# Side-chain changes in a minibinder against a Flavobacterium DUF3858 protein

The target was a DUF3858 domain-containing protein from Flavobacterium.

Target sequence: MLFFLNEKNPFKQEKREYPVDFGFPFAKRYAITITLPDNFEVENLPKSLGLIMEDNLGVFKFDVAVVDKKIQLSMIHQINEAIFPVDKYEMLKEYYKTMIAKQTEKIVLKRI

Starting binder: MARPRFPILTERGELSFEVVLRPDAEGPDQEVRVISAEGYSPEEAERLKNAFKIEASEEEERQ

Here is the predicted structure of the unmutated complex.
């Protein structure tokens, strides 16, 4: 897991009677570079992922690659509305579930 | 708090590092900490933390 933000899905309720209120729209961006020592190489990286909610209400983008012994990761988590009505709750819950699951994936290295 | 964390799996075990951004006003812009180390002594984990040069940045925008 290379982030972050919500280690657990905050949307545990199966159904809600009230809207979700973020207070404001927001964007969170992270960039991470890991420079490997000469005696390690990447065995496995998480796959990159792009996820867009209906009507562009939220965007999650996770990019990871290795270039010249550097693992480069970037992540964007963007919520484009302050208030999500009750009929959008299931979509929002699924968005967070997917985002959090991606963040639990591991980098696998091996020693050369 | 949002702090980048890295579970790194190797043939010997698993290391987890955490990056704390801007820990001191007068110090470096980030600090890397070992959170857990399975299969590694604390001394080995500290040396690997220093050998893996980890740089992170975070930006948050509210509208």
């Amino acid at each position: 897991m290379l982030f972050f933000l919500n280690e657990k899905n905050p949307f545990k309720q199966e159904k809600r009677e009230y809207p979700v209120d973020f207070g404001f729209p927001f964007a969170k961006r992270y960039a991470i570079t890991i420079t490997l020592p000469d005696n390690f190489e990447v065995e496995n990286l998480p796959k990159s992922l792009g996820l867009i909610m209906e009507d562009n209400l939220g965007v999650f983008k996770f990019d990871v690659a290795v270039v010249d012994k550097k693992i480069q990761l970037s992540m964007i988590h963007q919520i484009n509305e302050a208030i999500f009505p009750v009929d959008k709750y299931e979509m929002l819950k699924e968005y967070y579930k997917t985002m959090i699951a991606k963040q639990t994936e591991k980098i696998v290295l091996k020693r050369i | 708090m949002a702090r980048p964390r890295f579970p790194i799996l190797t043939e010997r075990g698993e290391l987890s590092f955490e990056v704390v951004l801007r820990p001191d006003a007068e110090g470096p812009d980030q600090e890397v900490r070992v959170i857990s180390a399975e299969g590694y002594s604390p001394e080995e984990a500290e040396r690997l933390k220093n050998a893996f040069k980890i740089e992170a940045s975070e930006e948050e925008e509210r509208q």

All structures and binding effects described here were computed, and none was measured.

## Binder helix 1 and strand 4

The binder with K53E was predicted to match the reference, meaning the best design so far, here the starting binder. Both K53 and E53 formed a backbone hydrogen bond with target T35, and binder A56 gained contact with target I32. A main-chain bond does not depend on side-chain charge, which probably explains why the reversal was tolerated.

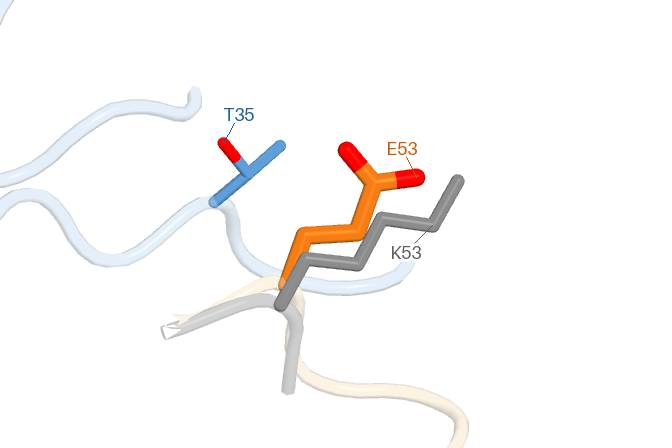
K53E beside target T35, with the old side chain in gray, the new one in orange and target residues in blue. These views use one predicted model apiece and draw its polar contacts as dashes; some don't hold up in repeat predictions, and the text doesn't count them.

The F52M/E61A variant looked, in the model, like neither a better nor a worse binder than the reference. In helix 1, F52 had rested against target L36, P37, F40 and L109, whereas the slimmer methionine touched I34 and P37. In strand 4, A61 lost the salt bridge to target R29 but kept the backbone bond to A27. Neither the ring nor the salt bridge seemed essential, although the changes could have offset each other.

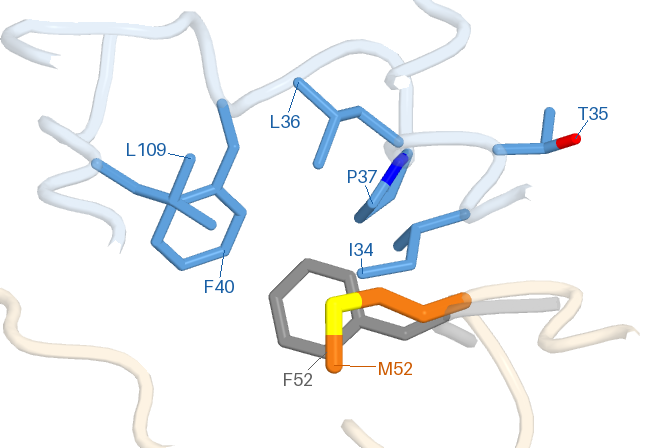
F52M with target I34, L36, P37, F40 and L109.

For predicted binding, F52Y/R62G was harmful. Y52 retained the phenylalanine's contacts, and binder T10 gained one with target L109. However, G62 lost the arginine's packing against target F24, and binder Q63 came away from target P25. The flexible glycine may have frayed the end of strand 4, though the added hydroxyl at position 52 could also have contributed.

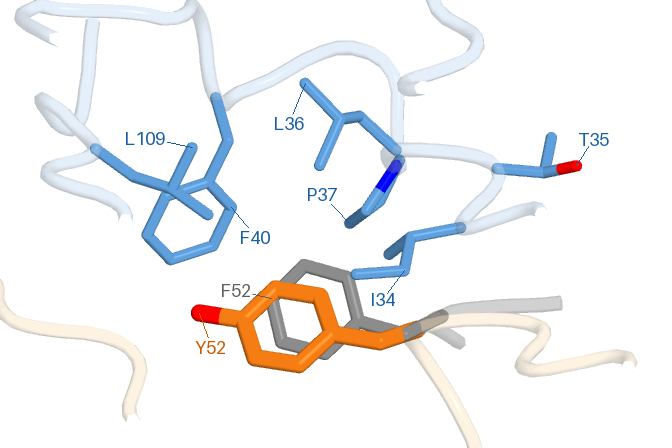
F52Y with target L36, P37, F40 and L109.

There was reason to expect that A56H/S57L would make binding much weaker. A56 had only grazed target A31 and I32, while H56 pressed against I32. L57 kept the serine's backbone bond to A31. Across the interface, binder F6 lost contact with target I32, and binder P7 with target K106. Added bulk on strand 4 may thus have displaced strand 1.

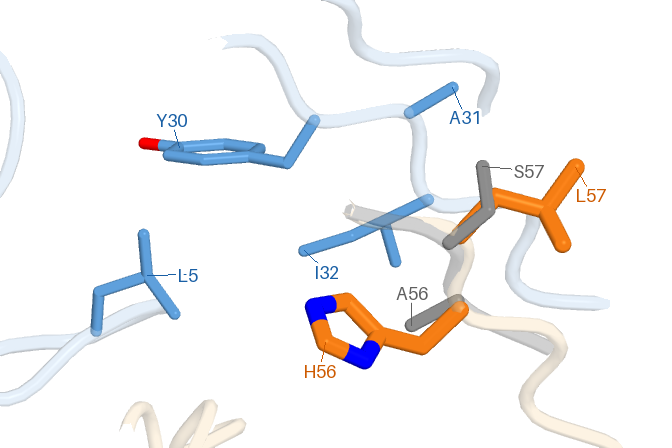
A56H/S57L with target Y30, A31 and I32.

## The N-terminal segment and strand 4

The binder with F6Y/R62F was predicted to underperform the reference. In strand 1, F6 had lain against target I32 and I34, and Y6 shifted to Y30, I32 and L73. F62 kept the contact with target F24 and added F26. A hydroxyl may be costly in the largely nonpolar surroundings of position 6, but the effects of the two changes could not be separated.

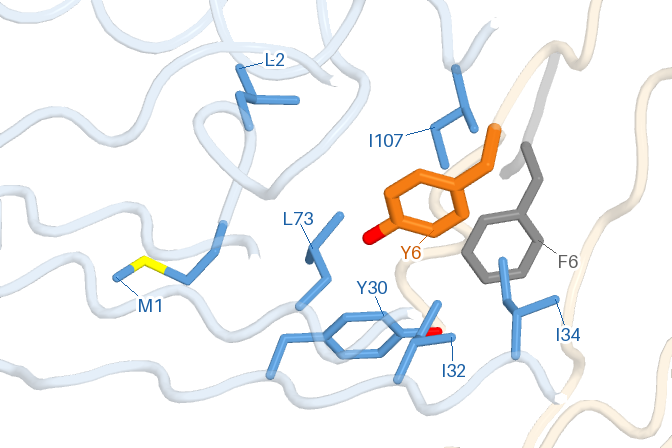
F6Y with target Y30, I32, I34 and L73.

The F6Y/E61D variant also looked like a worse binder than the reference in the prediction. Y6 again left target I34, this time touching F3 and I32. The shorter D61 held the backbone bond to target A27 but lost the salt bridge to R29. Since that bridge had also been absent in F52M/E61A without a net penalty, tyrosine was the likelier cause, although it was never tested alone.

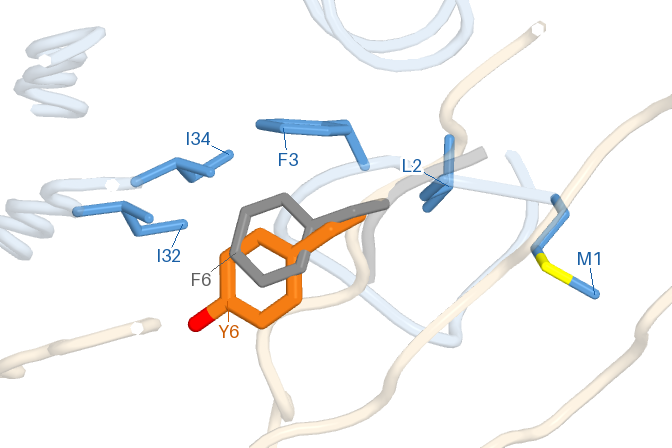
F6Y with target F3, I32 and I34.

P4E was computed to be harmful to binding. The proline, in the binder's N-terminal loop, had made only glancing contact with target F3, F4 and I32. Glutamate lay more closely against target F4, Y30 and I32. This placed a charge among largely nonpolar side chains and removed proline's backbone rigidity, either of which might have outweighed the extra contact.

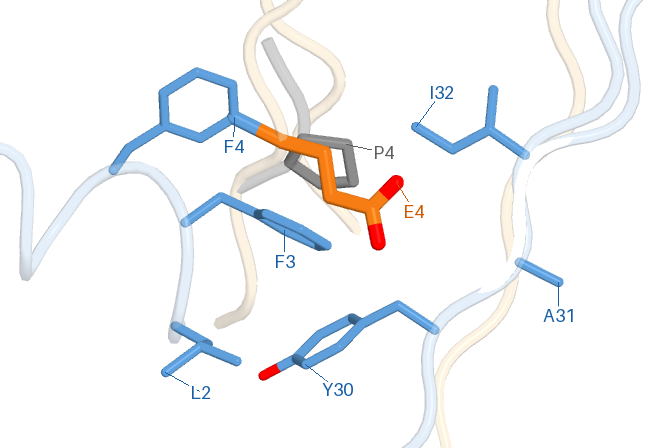
P4E with target F3, F4, Y30 and I32.

A56Q was expected to weaken binding. Glutamine packed against target I32, which alanine had scarcely reached, and binder P7 gained contact with target F3. Together with the earlier histidine variant, this single change suggested that the space beside I32 was poorly suited to a larger, polar side chain.

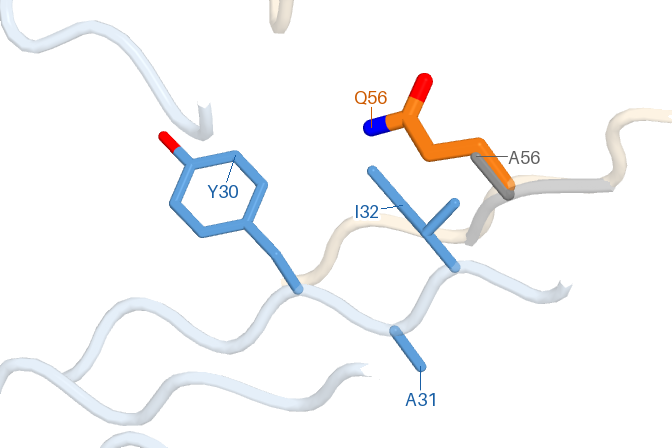
A56Q with target Y30, A31 and I32.

## Strands 1 and 4 and the adjoining loops

The binder with T10D/E58P was predicted to fall far short of the reference. T10 had sat at the edge of target F40 and L109, and E58 had packed against target Y30. The variant could not be placed reliably on the target, so its contacts were unknown. Aspartate beside a hydrophobic patch and proline within a paired strand were both plausible liabilities.

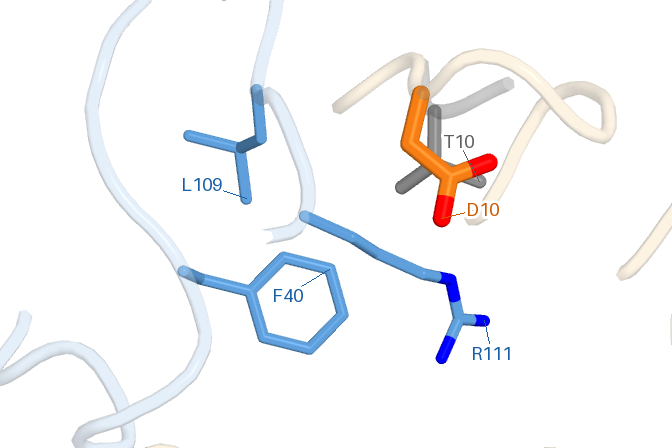
T10D with target F40, L109 and R111.

The modelled E26D/S57A variant appeared to bind about as well as the reference. Loop position 26 had no persistent target contact with either acidic residue, and A57 preserved the backbone bond to target A31. The serine hydroxyl therefore seemed dispensable.

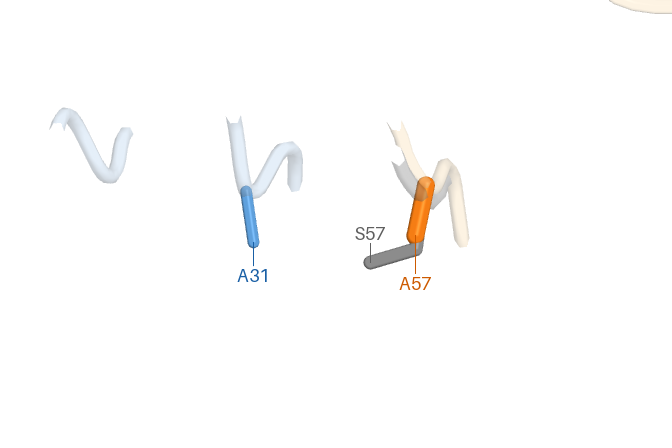
S57A with target A31.

For binding to the target, P7W/I8W was predicted to be detrimental. W7 kept the proline's contact with target K106 and added M1 and L2. W8 extended beyond target L109, the isoleucine's partner, to I34, I71 and I107. Meanwhile, binder E14 stopped packing against K106. The adjacent tryptophans covered more of the target, but may have crowded strand 1.

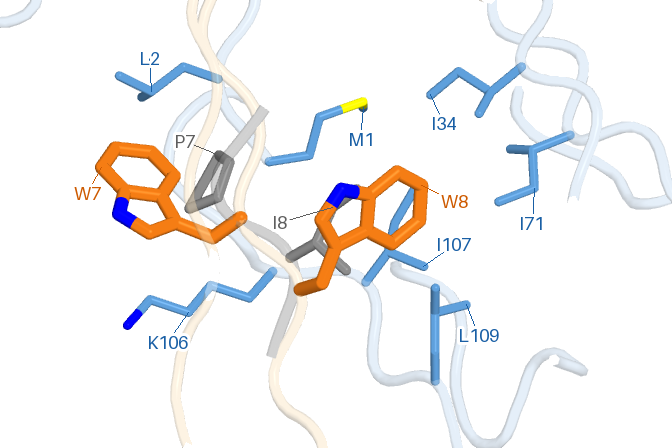
P7W/I8W with target M1, L2, I34, I71, K106, I107 and L109.

There was reason to expect much weaker binding from P4E/A56Q. The original proline and alanine had both lightly touched target I32, and with both replaced, no dependable binding arrangement emerged. Each change had been unfavorable alone, and their costs appeared to accumulate.

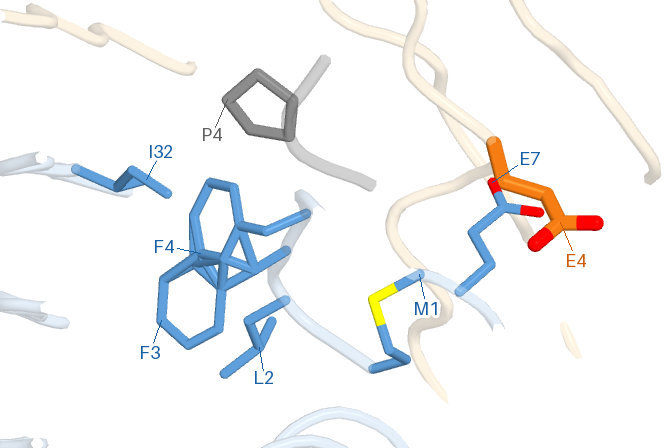
P4E, with the variant overlaid on the earlier design's pose, near target F3, F4, E7 and I32.

## Strand 1, helix 1 and the periphery

The binder with L9E/F52L was predicted to outbind the reference, and it became the new reference. E9 preserved the leucine's backbone bonds to target I107 and L109 and its packing on V108, while adding a salt bridge to K106. L52 gave up the ring's contacts with target L36, P37, F40 and L109, instead touching I34 and forming a backbone bond with T35. Charge complementarity and closer strand pairing were both plausible benefits, but neither change was tested alone.

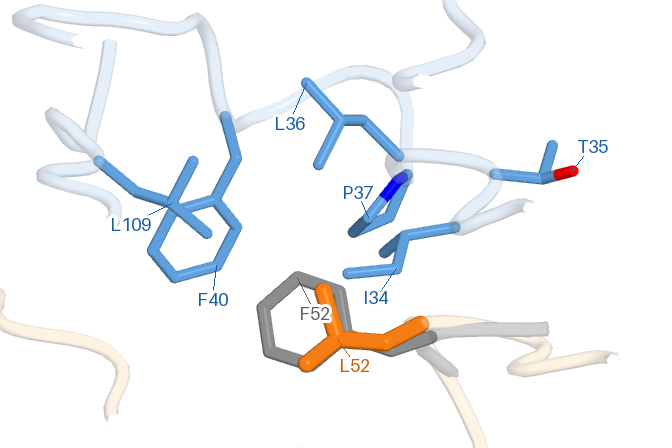
F52L with target I34, T35, L36, P37, F40 and L109.

The L52N/S57Y variant looked like a far worse binder than this reference, and the prediction yielded no trustworthy placement. L52 had covered target I34, a nonpolar partner ill suited to asparagine. S57 had bonded to target A31 through its backbone, and a bulky replacement there had now featured in two strongly unfavorable variants. Either change could have been responsible.

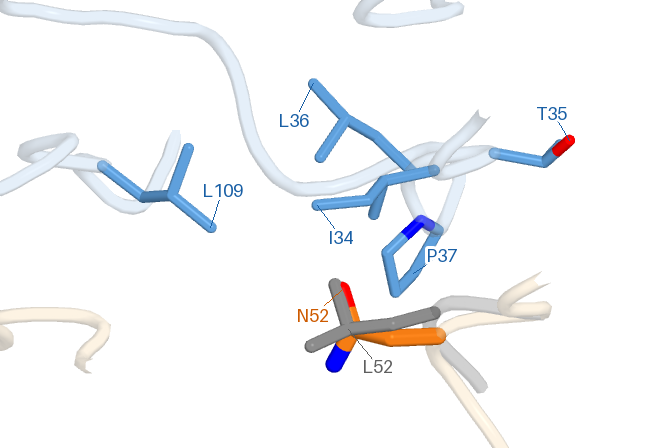
L52N with target I34, T35, L36, P37 and L109.

In the calculation, T10V was harmful to binding. Valine packed against target F40 and L109, which threonine had only brushed. Binder R5 gained a hydrogen bond to target N6, and binder R12 was no longer close to the like charge of target R111, while binder A51 lost contact with target P37. These mostly favorable shifts did not explain the result.

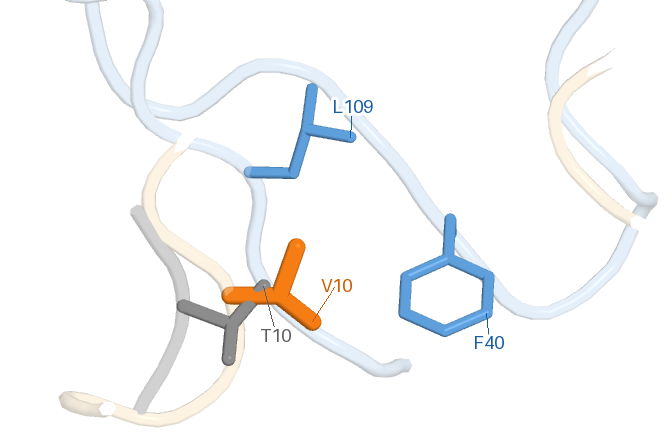
T10V with target F40 and L109.

P7N was expected to strengthen binding and was carried forward with L9E/F52L. In the reference, P7 had packed against target K106 and formed a backbone bond with I107. Asparagine kept both interactions and added a hydrogen bond to the backbone of target T104, while binder I8 gained contact with target I107. Unlike proline, asparagine can donate hydrogen bonds, which probably suited the main chain at the end of this target helix.

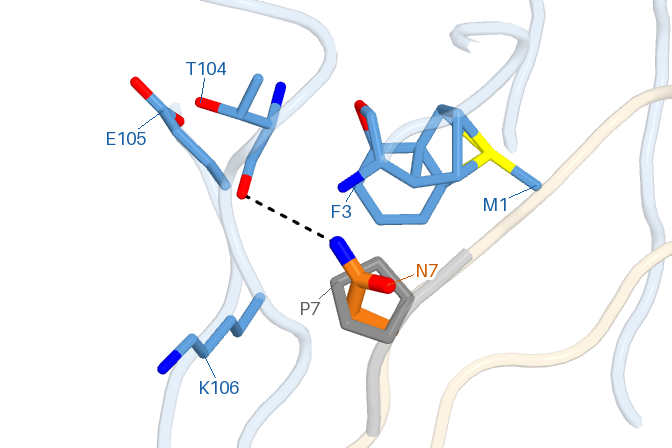
P7N with target T104, E105 and K106.

The binder with E9I/A56Y was predicted to underperform the updated reference. I9 retained the backbone bonds to target I107 and L109 and packed against K106 and V108, but offered the lysine no opposite charge. Y56 reached target Y30 and I32, and binder I8 lost contact with target I107. The result was consistent with a preference for alanine at position 56, although loss of the glutamate may also have mattered.

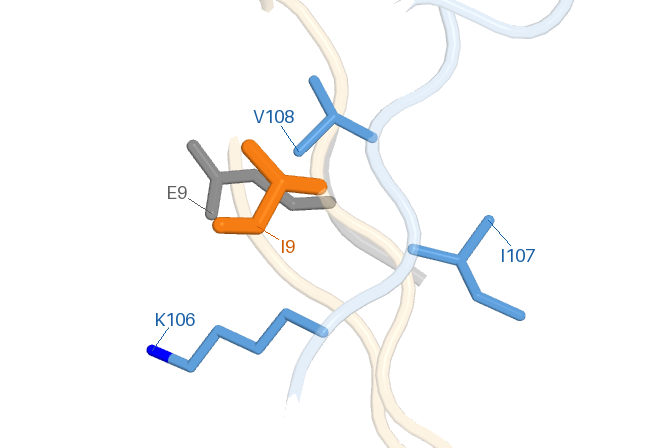
E9I with target K106, I107 and V108.

The L21P/S36A variant looked like a better binder than the reference in the model, and both changes were kept. Neither loop position 21 nor position 36 in strand 3 had lasting target contact before or afterward. Elsewhere, binder M1 gained contact with target Y30, binder P4 with target M75, and binder R5 a backbone hydrogen bond to target Q103. Binder R12 moved away from target R111, while binder I8 lost its packing on target I107 and binder K53 its bond to target T35. Any benefit was presumably indirect, perhaps through a shift in the binder's fold that seated its N-terminus better.

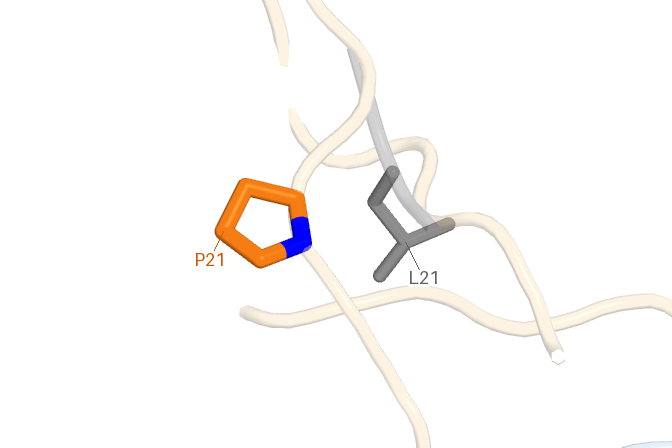
L21P, with no target residue near enough to be drawn.

## The complete interface

The best design carried P7N/L9E/L21P/S36A/F52L. It was predicted to bind far better than the starting binder, and its interface was modelled with confidence.

Final binder: MARPRFNIETERGELSFEVVPRPDAEGPDQEVRVIAAEGYSPEEAERLKNALKIEASEEEERQ

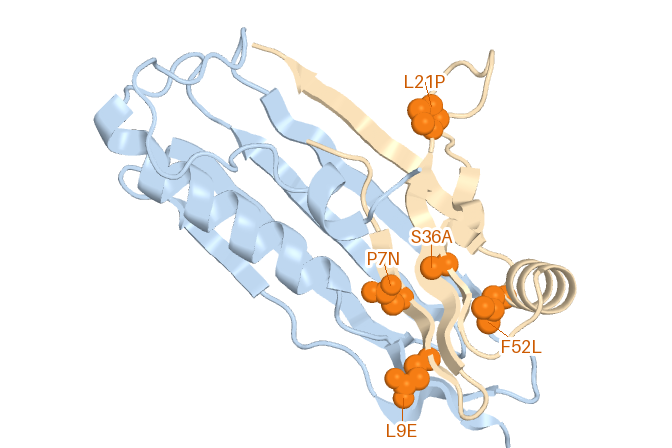
The final complex, with the target in pale blue, the binder in pale orange and side chains that differ from the start as orange spheres.

The predictions favored a binder that paired with two target strands through its backbone. Binder positions 7 and 9 bonded to target I107 and L109, while positions 52, 55, 57, 59, 61 and 63 followed the target from T35 to P25. Hydrophobic residues filled in around this pairing, with binder F6, L52 and I54 on target I34, binder I8 on target L109, and binder L48 on target F40. At the polar margin, the predictions favored asparagine at position 7 for the target backbone from Q103 to E105, and acidic residues at positions 9 and 14 beside target K106.

They also favored retaining binder P4, T10 and A56, and a small residue at position 57. Changes best avoided included a charge at position 4 and, on the less certain evidence of paired changes, tyrosine at 6, tryptophans at 7 and 8, asparagine at 52, proline at 58 and glycine at 62. Additional side-chain contact often accompanied weaker predicted binding, so this target appeared to favor compact residues that left both strand pairings undisturbed.